Scientist: Which surface of the target, a VapC family PIN domain ribonuclease from Chloroflexota, does this minibinder cover?

The target is: MSGELPPFVLDSFALIAYFCAEPGGEIVKELLEKALNLELDLHLSIINLGEMYYILYKTRGKDFADSAVEDTNNLPIQVISITDSQVWDAAEIKAHFSISYADAFAASLAQSLNASIVTGDPEFNNIINGPNIIWIN

The starting binder is: MSEKSISLEDIIKFGEAKFEGARPTLKYLIDTSYYGRGDSDDGKIRSEIVKEFAKIYNEAREILKEAKRKIKEEEK

In silico complex, binder last:
């Protein structure tokens, strides 16, 4: 796999920490700077983008949520569309472990990319033999 | 009227120039998104400008990755 940059998957928790300047958001900012400089690749499932949207809509209002999505689409993050195989992989994860379906999509994407997950959501500990986790908190 | 062949080295130089041209705008986006979003309606103008440079950056990124992959294949 020559020429490949180290892959990481962000979840909605990580992006919310970044956009809201919460504890751990500075780690996400540093990862964004590294991605900008072509030192690593950042990925985000479109499901987790949608999850970020409705959480921010509820907590900070529509204008904040709209702006965060717009910025995400312009940041050095590859937003990944859903495939049929990702749906089935996420469903299997959800069936076996105590984790939200949205988090199961982040885990499914990370498995497919052989990537680490960047999060502060402790639910990711519930996945046995899951992706490596980079904790932001 | 023959067109000269573009080398992989030339492609890399072109990609690097596009990358460096877009990088400061994306750095600005990273910094301003962290300290809170821009003001409401002014954020749309900001987003349109940044959107254009994000496209340039992503194109340059893909060009550079593909060119480097081909160089490594040729070394084998």
């Amino acid at each position: 796999m020559s020429g490949e940059l180290p892959p990481f998957v962000l979840d909605s928790f990580a992006l919310i920490a970044y956009f809201c300047a919460e504890p751990g958001g500075e780690i996400v900012k540093e990862l964004l700077e590294k991605a900008l400089n072509l030192e690593l690749d950042l990925h985000l499932s479109i499901i987790n983008l949608g999850e970020m949207y409705y959480i921010l809509y509820k907590t900070r209002g529509k204008d904040f949520a709209d702006s965060a999505v717009e910025d995400t689409n312009n940041l050095p993050i590859q937003v990944i569309s859903i495939t049929d195989s990702q749906v089935w992989d996420a469903a299997e994860i959800k069936a076996h472990f105590s984790i939200s379906y949205a988090d199961a999509f982040a885990a499914s994407l990370a498995q497919s990319l052989n990537a680490s997950i960047v999060t502060g959501d402790p639910e990711f500990n519930n996945i046995i033999n899951g992706p490596n986790i980079i904790w932001i908190n | 009227m023959s067109e000269k062949s573009i080398s992989l080295e030339d492609i890399i130089k072109f990609g690097e120039a596009k990358f460096e041209g877009a990088r400061p705008t994306l750095k600005y986006l990273i910094d301003t998104s962290y300290y809170g979003r821009g003001d409401s309606d002014d954020g749309k103008i900001r987003s349109e400008i940044v959107k254009e440079f994000a496209k340039i950056y992503n194109e340059a990124r893909e060009i550079l990755k593909e060119a480097k992959r081909k160089i490594k294949e040729e070394e084998k």

Colleague: A largely helical patch, where target Y18, L32, L36, L75 and P76 lie among charged residues such as K29, E33 and D71. The binder meets it mainly with helices 1 and 3. All structures and outcomes here are computed predictions, not measurements.

Scientist: The first trial makes binder substitutions Y34→F, Y57→W and K68→L. Y34 lies against target Y18, A21, G25, E26 and K29, Y57 meets target A35, L36 and P76, and K68 has no steady partner. What happens?

Colleague: Predicted affinity rises sharply, and this becomes the parent, the design later substitutions build on. F34 keeps the same neighbors. W57 loses a backbone hydrogen bond to target A35, keeps one to L36 and reaches L38, while L68 only grazes the target. The larger ring may bury more nonpolar surface, though no substitution is isolated.

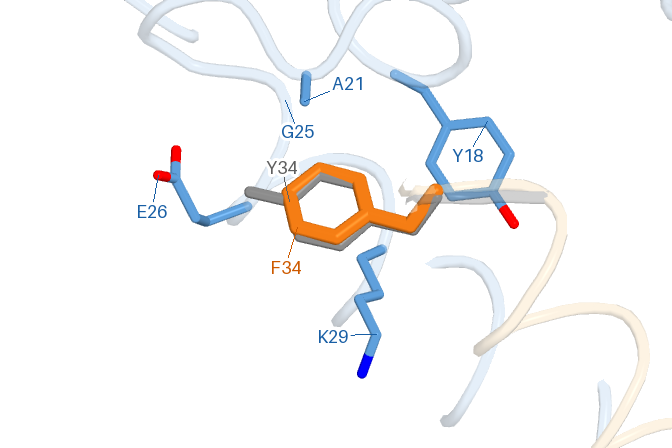
Y34→F beside target Y18, A21, G25, E26 and K29, with the old side chain gray, the new orange and target residues blue. The close-ups each come from a single predicted structure, whose polar contacts are dashed; only those that persist from model to model count as bonds in the text.

Scientist: What about L29→R, D31→V and F34→L in helix 1? L29 touches target D71, N74 and L75, D31 pairs with target K29, and F34 covers target Y18.

Colleague: That ranks far worse, with no reliable binding arrangement. Putting charge beside a leucine, removing a salt bridge and losing a ring could each contribute.

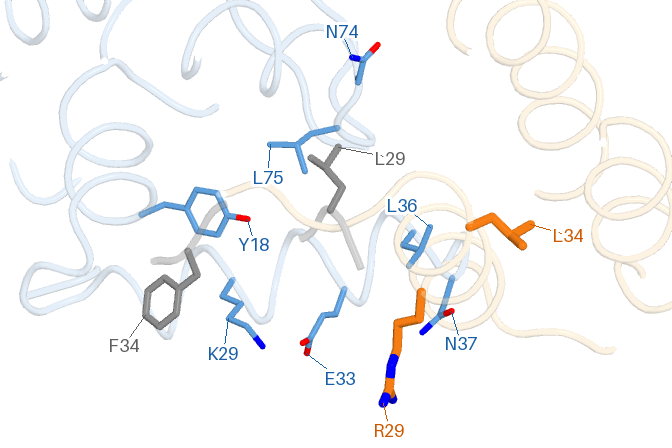
L29→R and F34→L overlaid on the parent's pose, near target Y18, K29, N74 and L75.

Scientist: And I30→Q, R61→F and K72→W? I30 nestles among target L32, L36 and P76, R61 forms a salt bridge with target D41, and K72 brushes target S2.

Colleague: The calculation strongly disfavors them and cannot place the binder confidently. Glutamine probably suits that nonpolar cluster poorly, and phenylalanine cannot replace a charge pair.

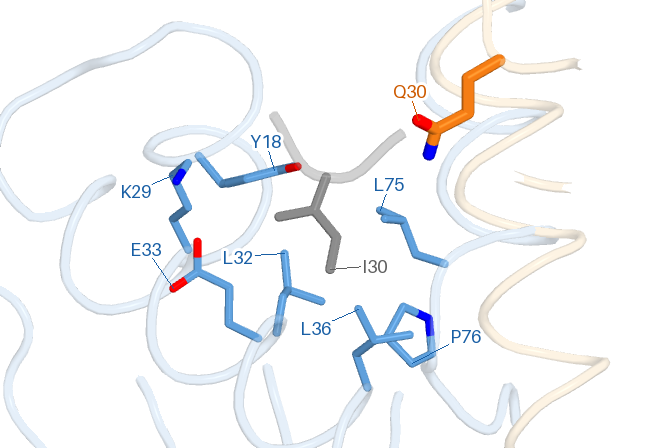
I30→Q overlaid on the parent's pose, among target Y18, L32, L36 and P76.

Scientist: Take G38→A, R46→M and W57→F. Loop residue G38 has no steady contact, R46 in helix 2 pairs with target D71, and W57 rests on target L36, L38 and P76.

Colleague: Predicted affinity falls steeply. A38 and M46 hold no steady contact, and F57 loses both target L38 and the hydrogen bond to the L36 backbone. Phenylalanine lacks tryptophan's NH donor, which may matter alongside the lost salt bridge.

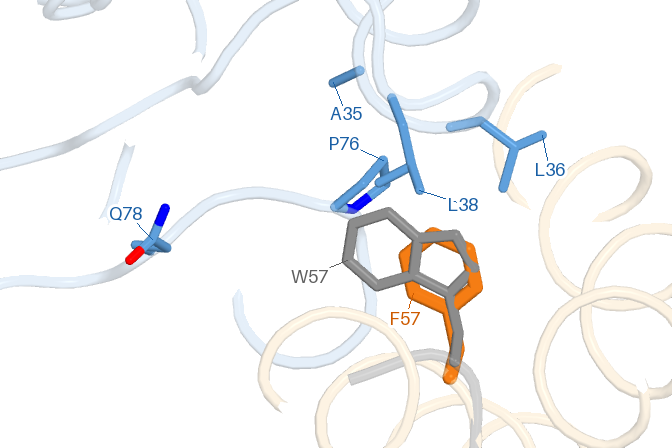
W57→F beside target A35, L36, L38, P76 and Q78.

Scientist: How do L29→F and R61→H fare? L29 sits on target D71, N74 and L75, while R61 meets target L38, D41 and Q78.

Colleague: They come out far behind in the prediction. F29 keeps the same partners, so its contacts explain little. H61 leaves target Q78 and trades the D41 salt bridge for a hydrogen bond, suggesting that arginine's reach and charge are useful.

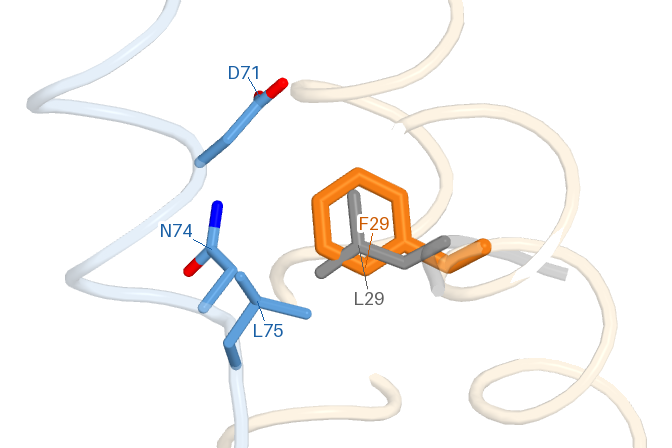
L29→F beside target D71, N74 and L75.

Scientist: Consider K27→N, I30→L and S33→G. K27 pairs with target E33, I30 contacts target L32, L36 and P76, and S33 touches target Y18 and F19 and hydrogen-bonds to D71.

Colleague: This trial ranks much worse, and the binder shifts. N27 only skims the surface, L30 loses target L36 and P76, and G33 has no steady partner. Even unchanged binder L29 disengages, so helix 1 may depend on a close fit of shapes.

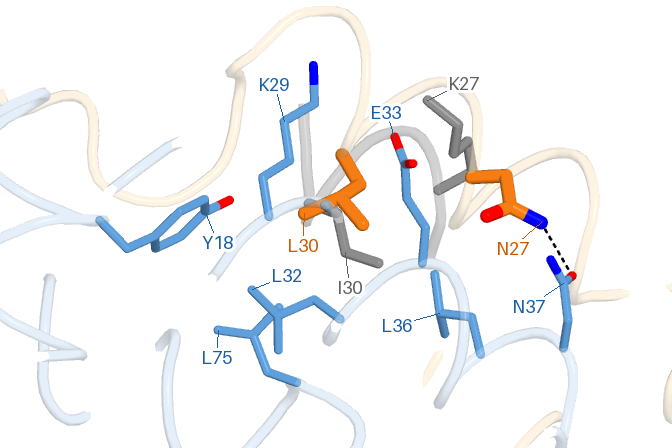
I30→L and K27→N near target Y18, K29, L32, E33 and L36.

Scientist: What of R23→N and R61→E? R23 leans on target L36, and R61 pairs with target D41.

Colleague: They are heavily disfavored by the calculation, leaving the binder's position uncertain. Glutamate would plausibly repel target D41, and the shorter asparagine might cover less of L36.

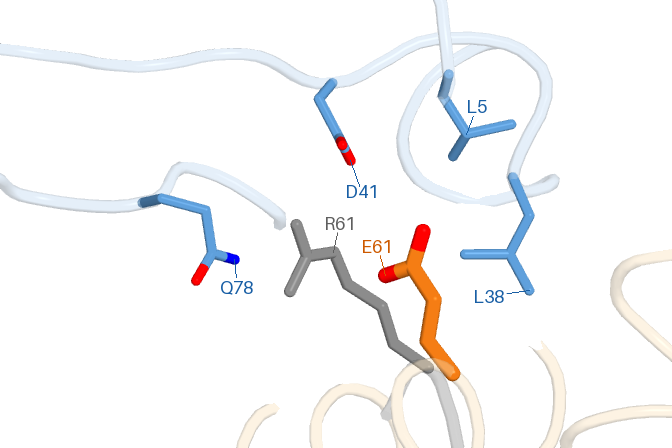
R61→E overlaid on the parent's pose, near target L5, L38, D41 and Q78.

Scientist: Then L29→H, S33→Y and K72→M? L29 and S33 both meet target D71, and K72 grazes target S2.

Colleague: Predicted affinity falls a long way, and no dependable complex emerges. Tyrosine could crowd the space serine occupied, while histidine may be too polar beside target L75.

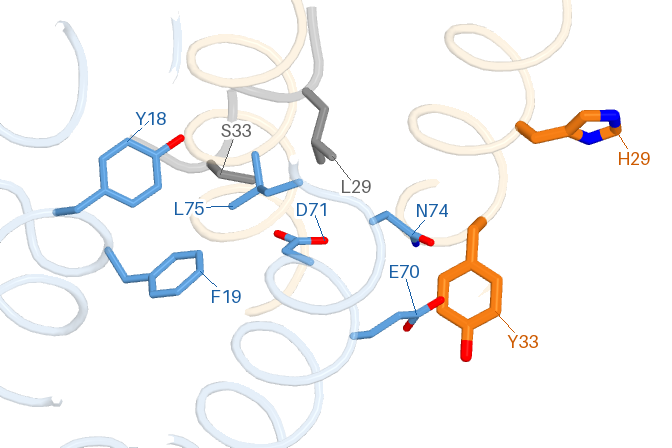
L29→H and S33→Y overlaid on the parent's pose, near target Y18, F19, D71 and L75.

Scientist: How about F34→D and K65→N? F34 spans target Y18, A21, G25, E26 and K29, and K65 forms a salt bridge with target D41.

Colleague: The pair ranks worse. D34 barely reaches target Y18 and F19, and N65 has no lasting contact. A small carboxylate probably cannot replace the ring's broad packing, though the lost charge pair may also count.

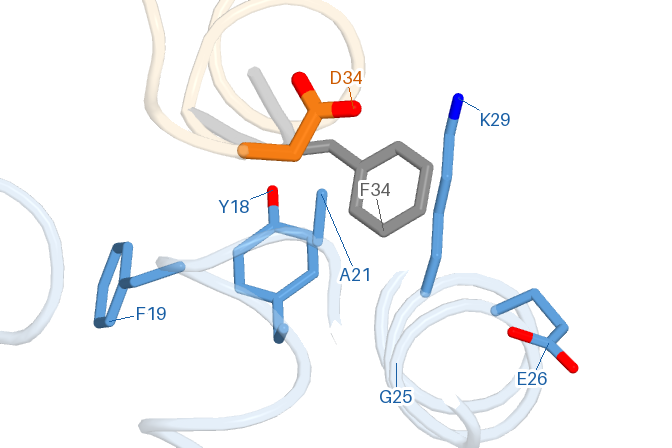
F34→D near target Y18, F19, A21, G25, E26 and K29.

Scientist: And F19→N with R37→G? Binder F19 covers target L36, N37 and L38, while loop residue R37 engages target S67 and D71.

Colleague: That comes out behind in the prediction. N19 keeps target L38 and hydrogen-bonds to the L36 backbone, while G37 gives up a hydrogen bond and a salt bridge. The new bond apparently does not repay the combined losses.

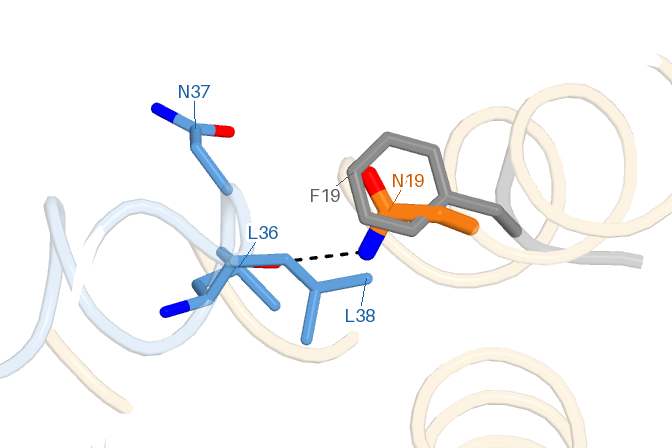
Binder F19→N beside target L36, N37 and L38.

Scientist: What about S33→L and K65→L? S33 touches target Y18 and F19 and hydrogen-bonds to D71, and K65 pairs with target D41.

Colleague: The calculation favors this design, and it becomes the parent. L33 lies against target Y18, D71 and L75, and L65 against target S2 and L5. Binder R46 also gains packing with target S67 and E70. Added nonpolar contact may outweigh the lost polar bonds, but neither leucine can be credited alone.

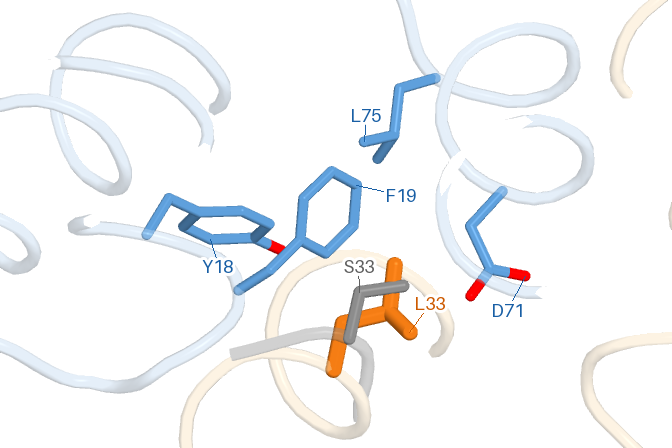
S33→L beside target Y18, F19, D71 and L75.

Scientist: Take K44→E and A54→S. K44 in helix 2 has no steady partner, and A54 in helix 3 sits against target N74.

Colleague: The result ranks far worse, with no trustworthy placement. The contacts do not explain so large a drop. Serine might disturb a close fit, or the charge reversal might affect the binder itself.

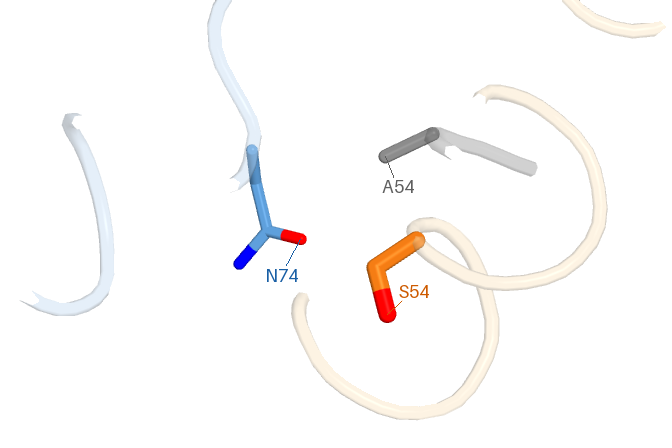
A54→S beside target N74.

Scientist: How do L29→W, I30→H and F34→K do? The old residues cover target N74 and L75, L32 and L36, and Y18 and K29, respectively.

Colleague: They come out far behind in the prediction, which settles on no clear arrangement. Extra bulk, polarity and charge together probably spoil the nonpolar face of helix 1.

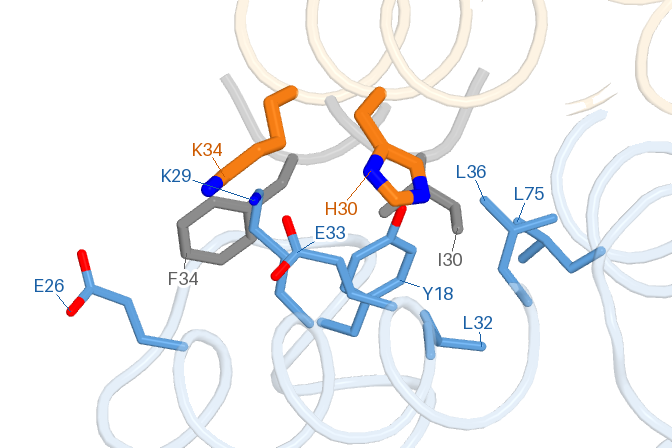
I30→H and F34→K overlaid on the parent's pose, near target Y18, K29, L32 and L36.

Scientist: Consider F19→N, D31→E and D39→S. Binder F19 covers target L36 through L38, D31 pairs with target K29, and loop residue D39 has no steady contact.

Colleague: Predicted affinity falls sharply. Neither N19 nor S39 holds a contact, and E31 loses the salt bridge while staying near negatively charged target E33. Lost packing and uncompensated repulsion are both plausible causes.

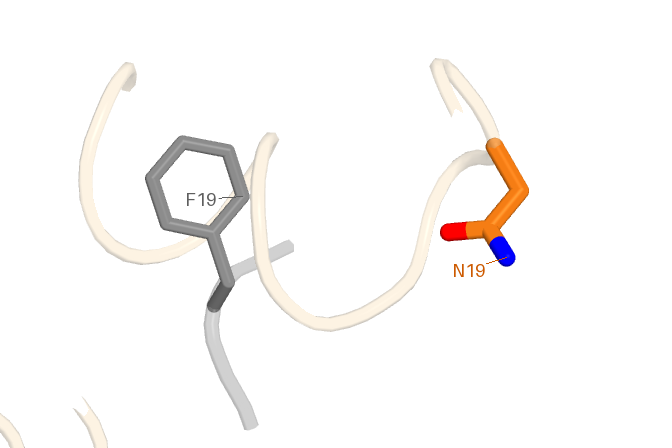
Binder F19→N, with the parent overlaid on the new pose and no target residue close enough to draw.

Scientist: What of I45→Y, R46→H and A54→Q? I45 brushes target D71 and N74, R46 meets target S67 and E70 and pairs with D71, and A54 touches target N74.

Colleague: They are disfavored by the calculation. Q54 keeps target N74, but Y45 and H46 make no steady contact. Histidine, shorter and mostly neutral, probably serves this acidic patch less well than arginine.

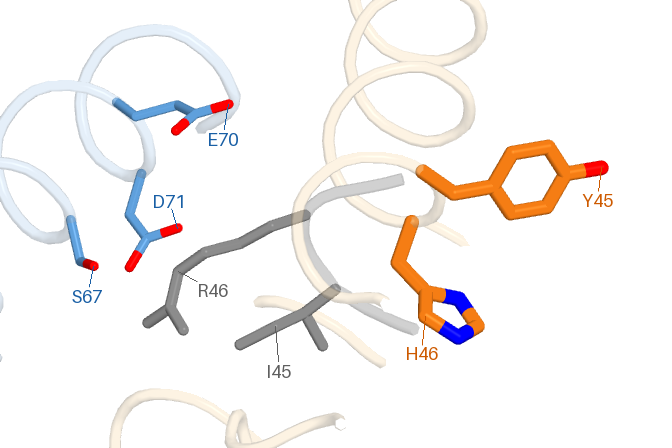
R46→H and I45→Y near target S67, E70 and D71.

Scientist: And R23→I with L29→F? R23 rests on target L36, and L29 on target N74 and L75.

Colleague: This ranks much worse, and the binding geometry is unresolved. Both trials with F29 fare poorly, hinting that the ring fits badly, but each also replaces an interface arginine.

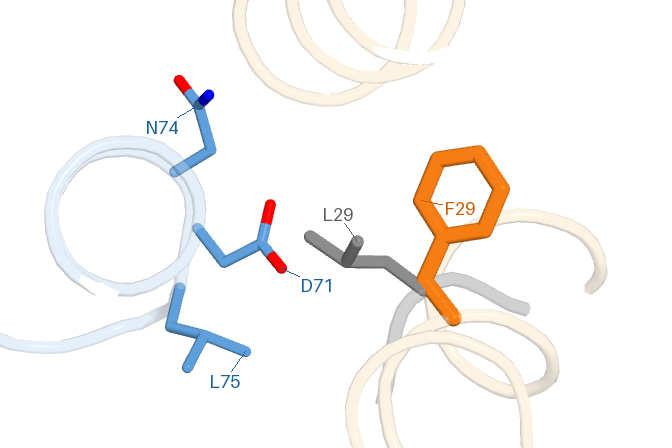
L29→F near target D71, N74 and L75.

Scientist: How about F19→L, F34→Y and R69→Y? Binder F19 covers target L36 through L38, F34 lies on the patch around target Y18, and R69 touches target E4.

Colleague: Predicted affinity is about unchanged, so the parent stays. L19 retains only target L38, Y34 keeps the ring's partners, and Y69 meets target M1. Position 34 seems to accept either ring.

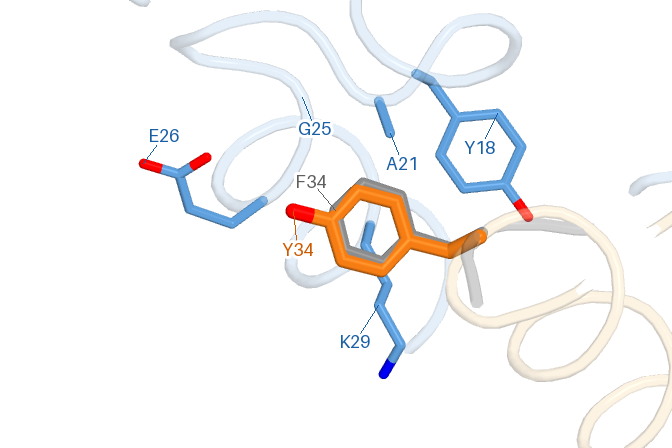
F34→Y beside target Y18, A21, G25, E26 and K29.

Scientist: Which design ranks best overall?

Colleague: The one carrying S33→L, Y34→F, Y57→W, K65→L and K68→L. It ranks far better than the start, with a confidently predicted interface.

Its sequence is: MSEKSISLEDIIKFGEAKFEGARPTLKYLIDTLFYGRGDSDDGKIRSEIVKEFAKIWNEAREILLEALRKIKEEEK

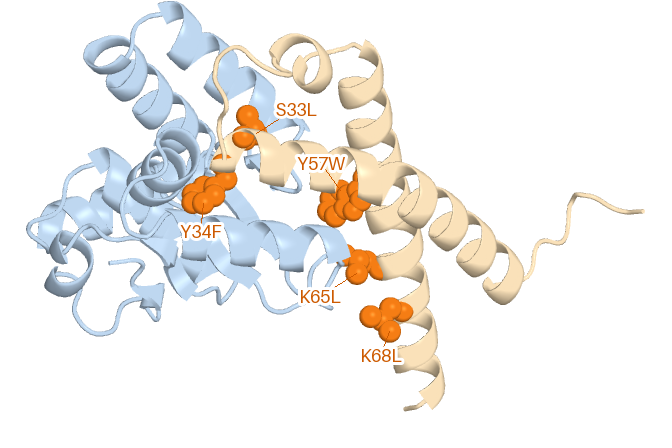
The whole final complex, with the target pale blue, the binder pale orange and side chains that differ from the start as orange spheres.

Scientist: So what does this target want from a binder?

Colleague: Substitutions always come in groups here, so each preference is an inference. The predictions favor a nonpolar face on helix 1: leucines at 29 and 33 against target L75, isoleucine at 30 among target L32, L36 and P76, and phenylalanine or tyrosine at 34 beside target Y18. Binder position 19 seems to prefer a hydrophobic side chain near target L38.

On helix 3, they favor tryptophan at 57, which combines packing with a hydrogen bond to the target L36 backbone, along with alanine at 54 and leucine at 65. Around that core, they favor complementary charges: binder K27 with target E33, binder D31 with target K29, binder R46 with target D71, and binder R61 with target D41.

Designs rank worse when they put polar or charged groups at binder 29, 30 or 34, add rings at 29 or 33, or replace the arginines at 46 and 61. The predictions favor a closely fitted hydrophobic center with matching charges at its rim.